# Side-chain replacements in a minibinder for Integrase regulator R

Target sequence, from bacterial Integrase regulator R: MPAFLPLAQPDFQRLEHAAYLKGLLKPFKGKGPLEDWASQCLALRAGLIALAQRQVLPQARAYPFNRLPVQLAQQTTGAGTTFLRWRNLDRSQMGVSLWNELVGHAATPITLIDDLYAIELQRIALNMQISLTHSIALQAQACAGKVAHAEAMYQRRTGRPAPVTAPTTPRKEFP

Starting binder, 74 residues: HRTPEARARRRRIEYYHRQGMALMAERMRLFDEVRRGEPGAAAKKRRIAELHLLLLYYLALFLEDKVEERRAAQ

The predicted pose of the binder on its target:
């Protein structure tokens, strides 16, 4: 019997709200599973960006919204952060204040307000989803680096490679 | 297109749309001229501000008639 028994999948599954963060609440036994999860989060981030590019931006920039003095645009920073933002047509101003001013202006057609609200809700939620998937991936990569350090120390002390698959212990690694 | 009122409304919708298209083209052209540094930038920027309001005006008229057209076709 080992002196220490790691948490297993059932221990995570008993937590309240465990199903809300699928993929996070599992045993990460080695750097491989962390790297896999990071890759999955980056793939999801790319899919969210593609949704913005294929479905959100074309609709939000088409008629009748192309008549407006502001537009929804995508920006990617030098650090690779991607998000949606409001900008005026000469690109001299940007940010949510443009949306606030547009919807508050008496000249803005009242029949557009529902659509403008729906676009803003989509911008807010999609920006959160893109940002979180990126942050999760970066943290998983950093954790994989810490595991790699621990694996190196283990090998130095024992002369054996760290276990990276299902070991022969009484508890099994989860796939 | 069933009543005189519906036909008149359809003609207005088409007119407002054409006005919006023309005003959009003028706004785009003026933005490009200012960006290129062409003369008269201050007057062009004043016209652009006027075009923003005109575009909202024709869009409001268009959308009001479109809502009524859909309701009447119900």
């Amino acid at each position: 019997m080992p002196a220490f028994l790691p948490l297993a999948q059932p221990d995570f599954q008993r937590l309240e709200h465990a199903a809300y963060l699928k993929g996070l609440l599992k045993p990460f036994k080695g750097k491989g599973p962390l790297e896999d999860w990071a890759s999955q989060c980056l793939a999801l981030r790319a899919g969210l960006i593609a949704l913005a590019q294929r479905q959100v931006l074309p609709q939000a920039r088409a008629y009748p919204f192309n008549r407006l003095p502001v537009q929804l645009a995508q920006q990617t920073t030098g650090a690779g952060t991607t998000f949606l933002r409001w900008r005026n047509l000469d690109r001299s101003q940007m940010g949510v204040s443009l949306w606030n001013e547009l919807v508050g202006h008496a000249a803005t057609p009242i029949t557009l307000i529902d659509d403008l609200y729906a676009i803003e809700l989509q911008r807010i939620a999609l920006n959160m989803q893109i940002s979180l998937t990126h942050s999760i991936a970066l943290q998983a990569q950093a954790c994989a680096g810490k595991v790699a350090h621990a694996e190196a120390m283990y090998q130095r002390r024992t002369g054996r490679p760290a276990p990276v698959t299902a070991p022969t212990t009484p508890r099994k690694e989860f796939p | 297109h069933r009543t005189p009122e519906a036909r008149a409304r359809r003609r207005r919708i088409e007119y407002y749309h054409r006005q919006g298209m023309a005003l959009m083209a003028e706004r785009m052209r003026l933005f490009d001229e200012v960006r290129r540094g062409e003369p008269g930038a201050a007057a062009k920027k004043r016209r652009i501000a006027e075009l923003h309001l005109l575009l909202l005006y024709y869009l409001a008229l268009f959308l009001e008639d479109k809502v009524e057209e859909r309701r009447a076709a119900q």

The site spans three stretches of the target. The first includes Tyr63, Pro64, Asn66, Arg67, Leu68 and Pro69, the second is a loop bearing Leu89 and Asp90, and the third runs from His105 through Ala107 and Pro109 to Leu112. The binder meets them with two helices. Both touch the first stretch, while helix 1 also reaches the second and helix 2 the third.

All structures and binding outcomes here are computed, and none has been measured in an experiment. Each trial makes one replacement in the working design, meaning the best design so far, and is compared with it.

## Trial 1: M24N

Q: True or false: the M24N variant is predicted to bind less tightly than the starting design.

A: False; it is predicted to bind more tightly. On helix 1, Met24 lies against target Asn66 and Arg67. The smaller, polar asparagine keeps only the Arg67 contact, and the backbone of binder Gly20 loses its hydrogen bond to that arginine. These losses do not explain the gain. M24N is carried forward.

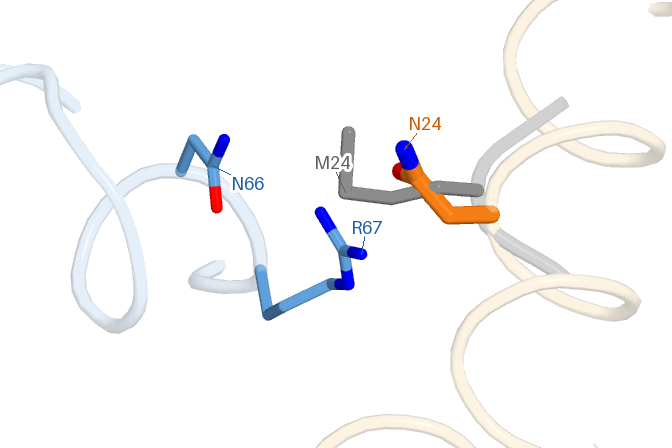
M24N beside target Asn66 and Arg67, with the old side chain gray, the new one orange and target residues blue. Throughout, dashed lines are the polar contacts of just the one model drawn; the description keeps to bonds found in a majority of the models.

## Trial 2: F31L

Q: Is F31L likely to strengthen binding?

A: Yes, the prediction improves. Phe31, on helix 1, rests on target Leu89 and Asp90, and leucine keeps both partners. A compact hydrophobic side chain may fit this loop more comfortably than a rigid ring. The working design becomes M24N+F31L.

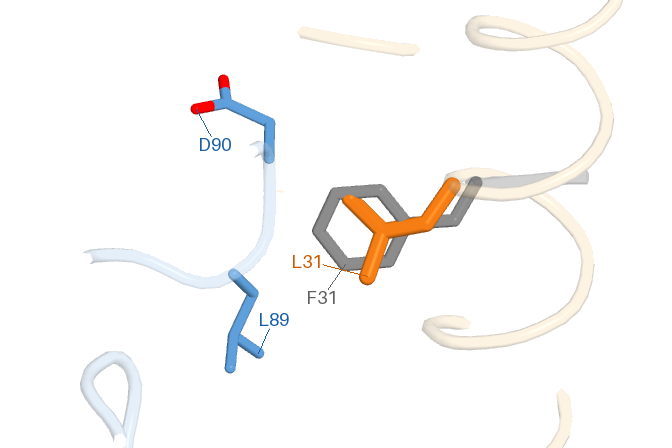
F31L beside target Leu89 and Asp90.

## Trial 3: N24R

Q: Would you expect N24R to damage the interface?

A: Yes, predicted binding suffers greatly. Asn24 touches target Arg67, whereas the variant cannot be placed reliably on the target. Repulsion between two neighboring arginines is a plausible cause. Asn24 stays.

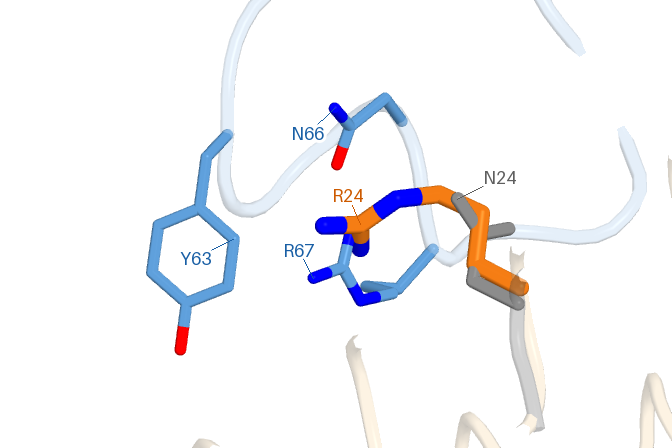
N24R laid onto the earlier design's pose, near target Tyr63, Asn66 and Arg67.

## Trial 4: L31D

Q: True or false: the L31D variant is predicted to bind less tightly than the working design.

A: True, predicted binding is far weaker, and no dependable complex emerges. Aspartate would take hydrophobic surface away from target Leu89 and bring a negative charge close to target Asp90. Either effect could be responsible. Leu31 stays.

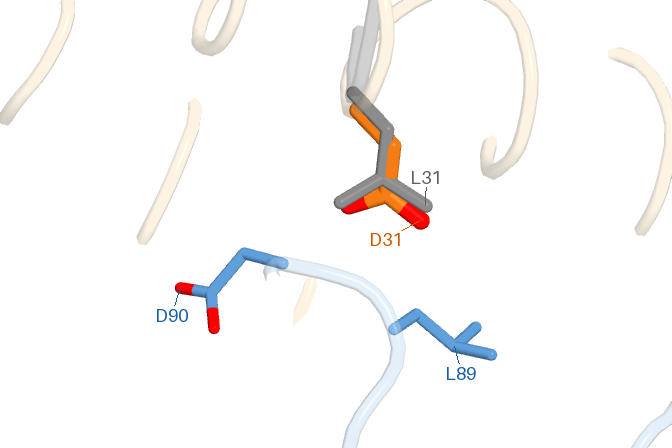
L31D with target Leu89 and Asp90.

## Trial 5: L59S

Q: Is L59S likely to tighten binding?

A: No, it is predicted to weaken it severely. In the working design, Leu59 on helix 2 touches target Pro64 and Pro109, bridging two stretches of the site. With serine, the binder's placement becomes uncertain. A short, polar side chain probably cannot cover the two nonpolar proline rings, and Leu59 is kept.

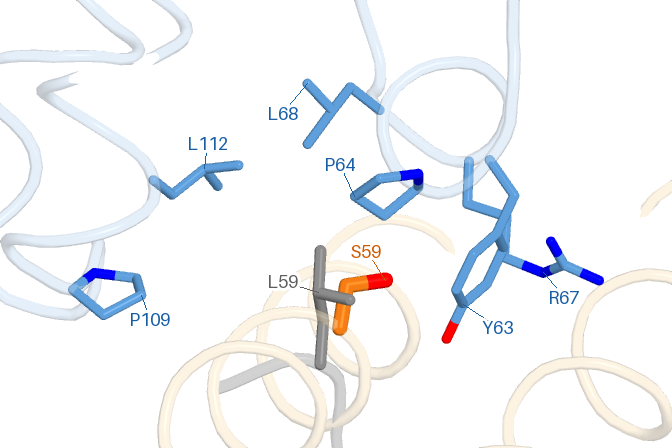
L59S among target residues including Pro64, Arg67 and Pro109.

## Trial 6: L63V

Q: Can you tell whether L63V harms the modelled interface?

A: It does, and by a wide margin. Binder Leu63, on helix 2, sits against target Pro109 and Leu112, while the valine variant has no convincing bound arrangement. Valine is also hydrophobic, but it is shorter and its branching near the backbone suits helices less well. Reach or helix stability may therefore be at stake. Leucine remains.

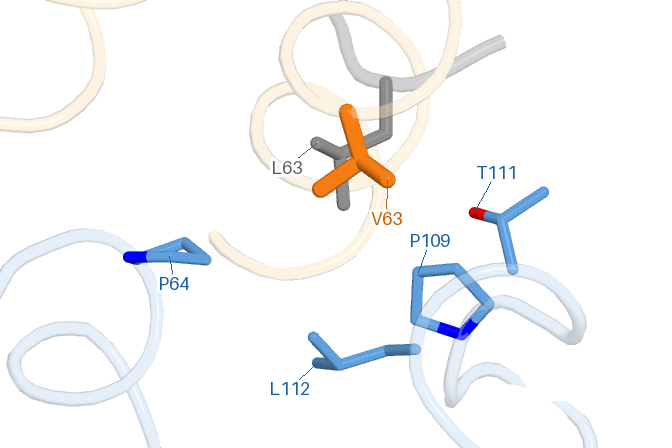
L63V near target Pro64, Pro109, Thr111 and Leu112.

## Trial 7: L31Y

Q: True or false: L31Y lowers the predicted affinity.

A: True, and the predicted drop is large. Tyrosine touches target Leu89 and Asp90 just as leucine does, but one helical turn away, binder Arg27 loses its hydrogen bond to the backbone of target Arg67. The larger ring may nudge helix 1 out of position, which would fit the preference for leucine over phenylalanine. Leu31 is retained.

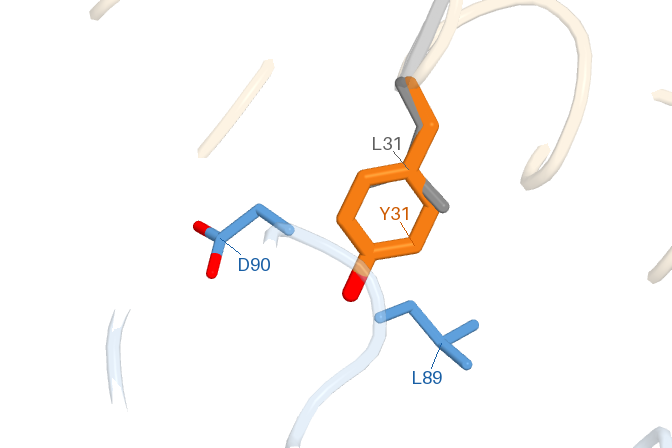
L31Y next to target Leu89 and Asp90.

## Trial 8: N24Y

Q: Is N24Y likely to strengthen binding?

A: No, computed binding is much weaker. Asn24 leans on target Arg67, but tyrosine finds no consistent partner, and binder His17 also loses contact with target Tyr63. A change that far along helix 1 suggests that the helix sits differently. The working design is unchanged.

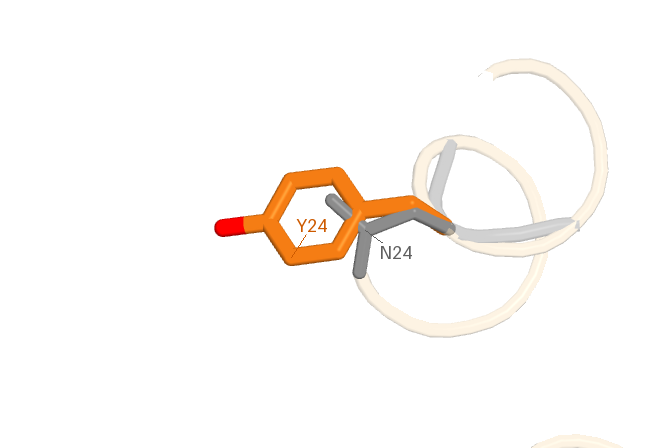
N24Y with the old binder laid onto the new pose and no target residue close enough to be drawn.

## Trial 9: N24W

Q: Would you expect N24W to damage the interface?

A: No, predicted binding holds at about the same level. Tryptophan keeps the contact with target Arg67, adds one with target Asn66 and hydrogen-bonds to the Asn66 backbone. Its ring NH is a suitable donor for such a bond. Bulk alone therefore cannot explain the tyrosine result. The added contacts bring no clear advantage, so Asn24 stays.

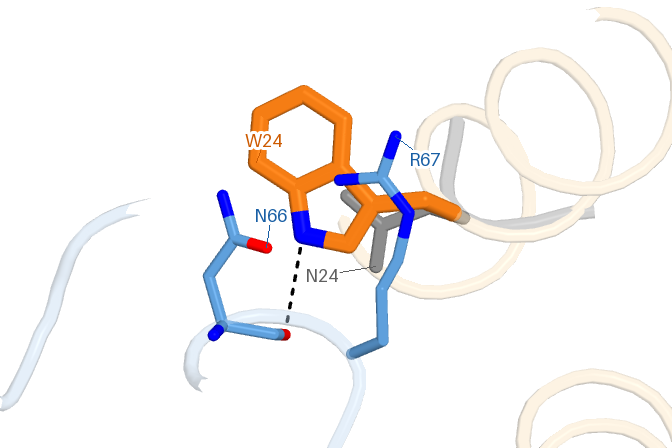
N24W beside target Asn66 and Arg67.

## Trial 10: L53T

Q: True or false: the L53T variant is expected to bind less tightly than the working design.

A: True, it is expected to bind far less tightly. Leu53 on helix 2 only grazes target His105, and threonine has no lasting contact with the target. Over on helix 1, Arg27 loses its hydrogen bond to the backbone of target Arg67. The effect may be indirect, with leucine supporting the binder's shape better than threonine, a poorer helix former. Leu53 is kept.

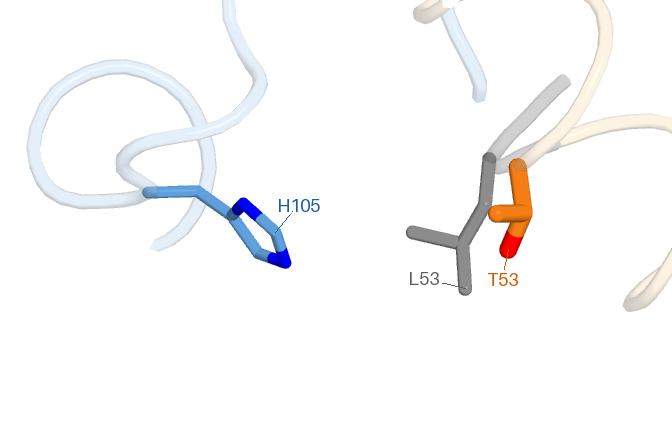
L53T near target His105.

## Trial 11: L31M

Q: Is L31M likely to improve binding?

A: No, the prediction is much worse. Leucine's contacts with target Leu89 and Asp90 give way to a complex too uncertain to interpret. Methionine is hydrophobic but longer and more flexible, so leucine's branched shape seems to matter here. Leu31 remains.

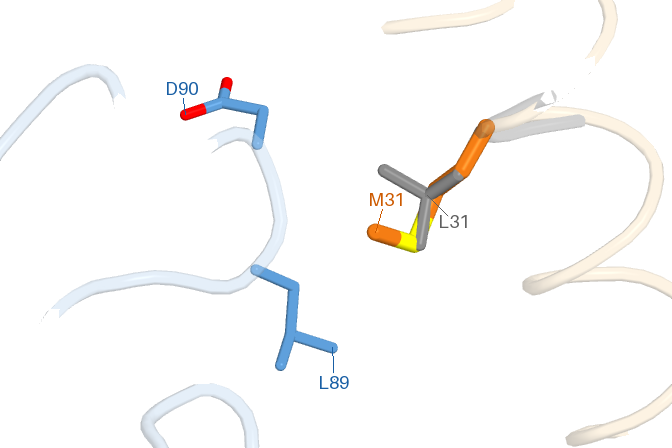
L31M laid onto the earlier design's pose, beside target Leu89 and Asp90.

## Trial 12: N24L

Q: Can you tell whether N24L harms the interface?

A: Yes, modelled binding suffers badly. Leucine is close in size to the asparagine that touches target Arg67, yet the variant has no trustworthy placement. It lacks the side-chain hydrogen-bond donor shared by asparagine and tryptophan. Arginine and tyrosine have donors too and fare poorly, however, so this is at most a partial explanation. Asn24 is retained.

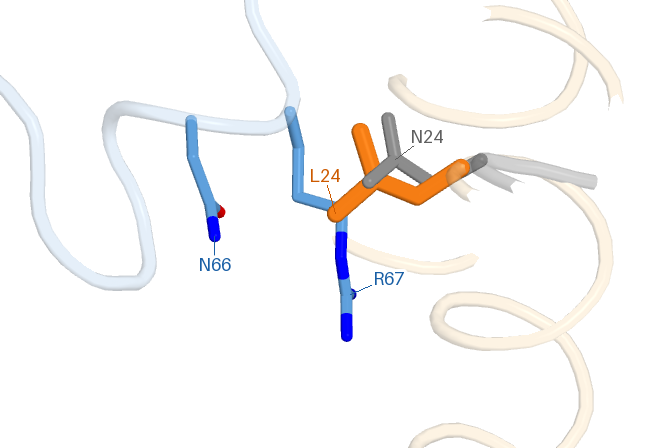
N24L with target Asn66 and Arg67.

## Trial 13: L56F

Q: True or false: L56F loosens predicted binding.

A: True, and the predicted loss is large. Leu56 on helix 2 rests against target Ala107, and with phenylalanine no reliable binding geometry appears. The small alanine probably lets the helix approach closely, leaving little room for an aromatic ring. Leu56 stays.

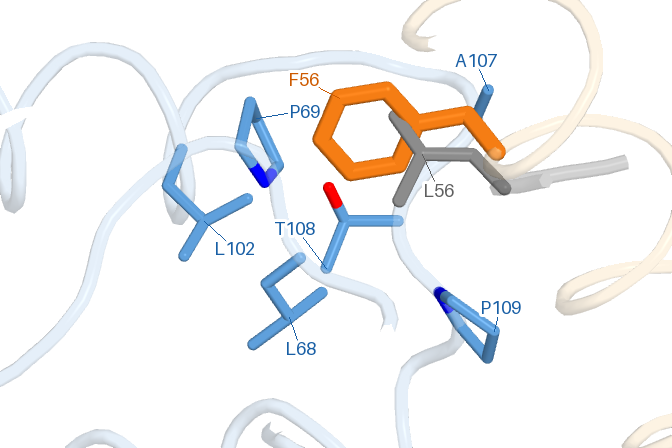
L56F among target residues including Leu68, Pro69, Ala107 and Pro109.

## Trial 14: R27W

Q: Is R27W likely to strengthen binding?

A: No, it is predicted to weaken it sharply. From helix 1, Arg27 hydrogen-bonds to the backbone of target Asn66 and Arg67 and lies against target Leu89. The variant cannot be positioned with confidence. Arginine offers several donors at the end of a flexible chain, an arrangement that rigid tryptophan, with one ring NH, probably cannot reproduce. Arg27 is kept.

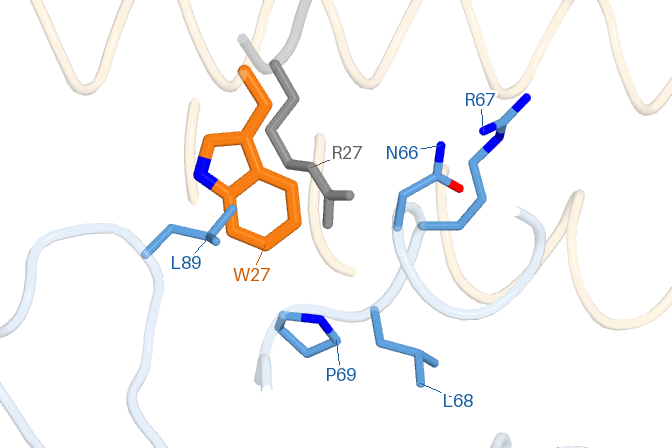
R27W near target residues including Asn66, Arg67 and Leu89.

## Trial 15: A60I

Q: Would you expect A60I to damage the interface?

A: Yes, predicted binding falls steeply. Ala60 on helix 2 meets target Pro109, whereas the isoleucine variant has no well-defined fit. A bulky side chain that branches near the backbone may crowd the proline and hold the helix away. Ala60 remains.

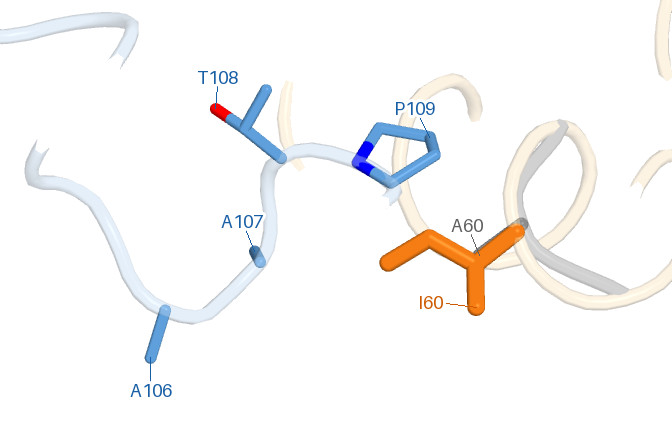
A60I laid onto the earlier design's pose, beside target Ala106, Ala107, Thr108 and Pro109.

## Trial 16: F62E

Q: True or false: the F62E variant is predicted to bind less tightly than the working design.

A: False; it is predicted to bind far more tightly. Phe62 on helix 2 lies against target Tyr63. Glutamate preserves that contact and adds a hydrogen bond, as a carboxylate can with a tyrosine hydroxyl. Binder Lys66 now also hydrogen-bonds to Tyr63, and binder Leu59 regains a contact with target Arg67 that it has in the starting design. The new polar network around the tyrosine probably accounts for much of the gain. The working design becomes M24N+F31L+F62E.

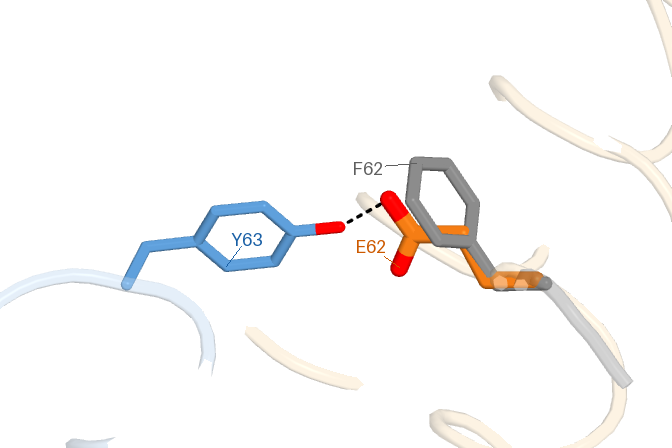
F62E beside target Tyr63.

## Trial 17: G20Y

Q: Is G20Y likely to tighten binding?

A: No, computed binding is far weaker. Gly20 on helix 1 only brushes target Arg67, while tyrosine presses against it and hydrogen-bonds to its backbone. Arg67 also gains a hydrogen bond with binder His17 and a salt bridge with binder Glu62, and binder Leu63 reaches target Pro64.

In exchange, His17 leaves target Tyr63, and binder Arg27 loses its hydrogen bonds to the backbone of target Asn66 and Arg67. The ring seems to rearrange the interface at the expense of interactions worth more than the new ones. Gly20 stays.

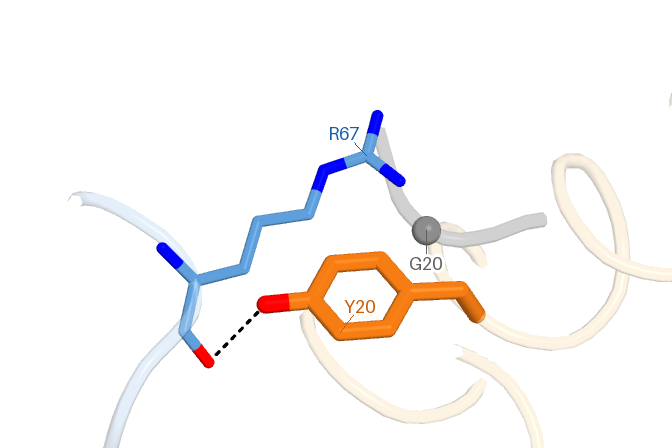
G20Y next to target Arg67.

## Trial 18: A60D

Q: Can you tell whether A60D harms the interface?

A: It probably does not, as predicted binding is roughly equal. Aspartate keeps alanine's contact with target Pro109, and binder Leu55 picks up one with target Arg67. Aspartate is smaller than isoleucine and branches farther from the backbone, so it may avoid crowding while turning its charge toward water. With no clear gain, Ala60 is retained.

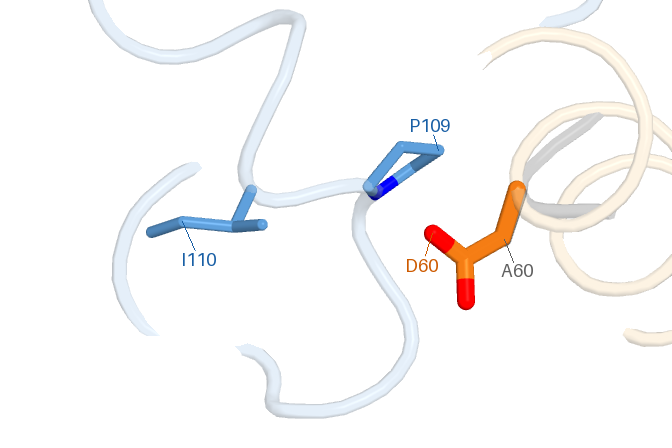
A60D near target Pro109 and Ile110.

## The resulting design

The best design in the series is M24N+F31L+F62E. Its interface is modelled with confidence, and its predicted binding is far better than that of the starting design.

Final sequence: HRTPEARARRRRIEYYHRQGMALNAERMRLLDEVRRGEPGAAAKKRRIAELHLLLLYYLALELEDKVEERRAAQ

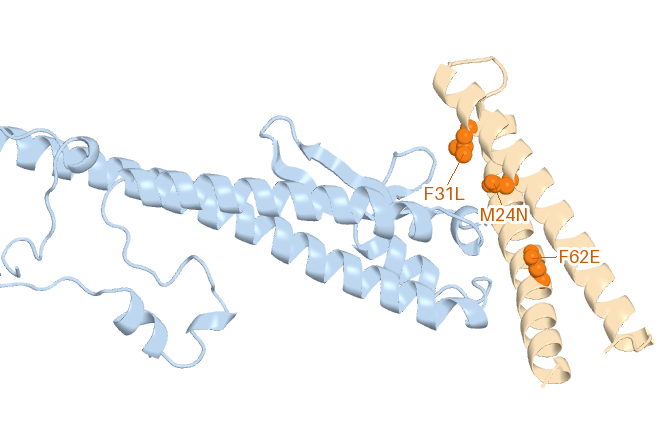
The whole final complex, with the target pale blue, the binder pale orange and the M24N+F31L+F62E side chains as orange spheres.

## What this target wants from a binder

The predictions favor hydrogen bonds in two places. On helix 1, arginine at position 27 reaches the backbone of target Asn66, Arg67 and Leu68 in the final design. Replacing it, or losing its backbone bonds through a change elsewhere, accompanies much weaker predicted binding. On helix 2, glutamate at position 62 joins Lys66 in bonding to target Tyr63, which binder His17 also touches.

The favored hydrophobic contacts come from leucines: binder position 31 against target Leu89 and Asp90, 56 against Ala107, 59 across Pro64, Arg67 and Pro109, and 63 against Leu112. Shape appears to count, since even the mild replacements L31M, L56F and L63V fare poorly. Binder Leu53 is also favored over threonine despite its slight contact with the target.

Binder position 24 does best with asparagine or tryptophan, less well with methionine and poorly with arginine, tyrosine or leucine, following no simple rule of size or polarity. Position 60 accepts alanine or aspartate. The predictions argue against isoleucine there, against tyrosine in place of Gly20, and more broadly against adding contacts at the cost of Arg27's hydrogen bonds to the target backbone.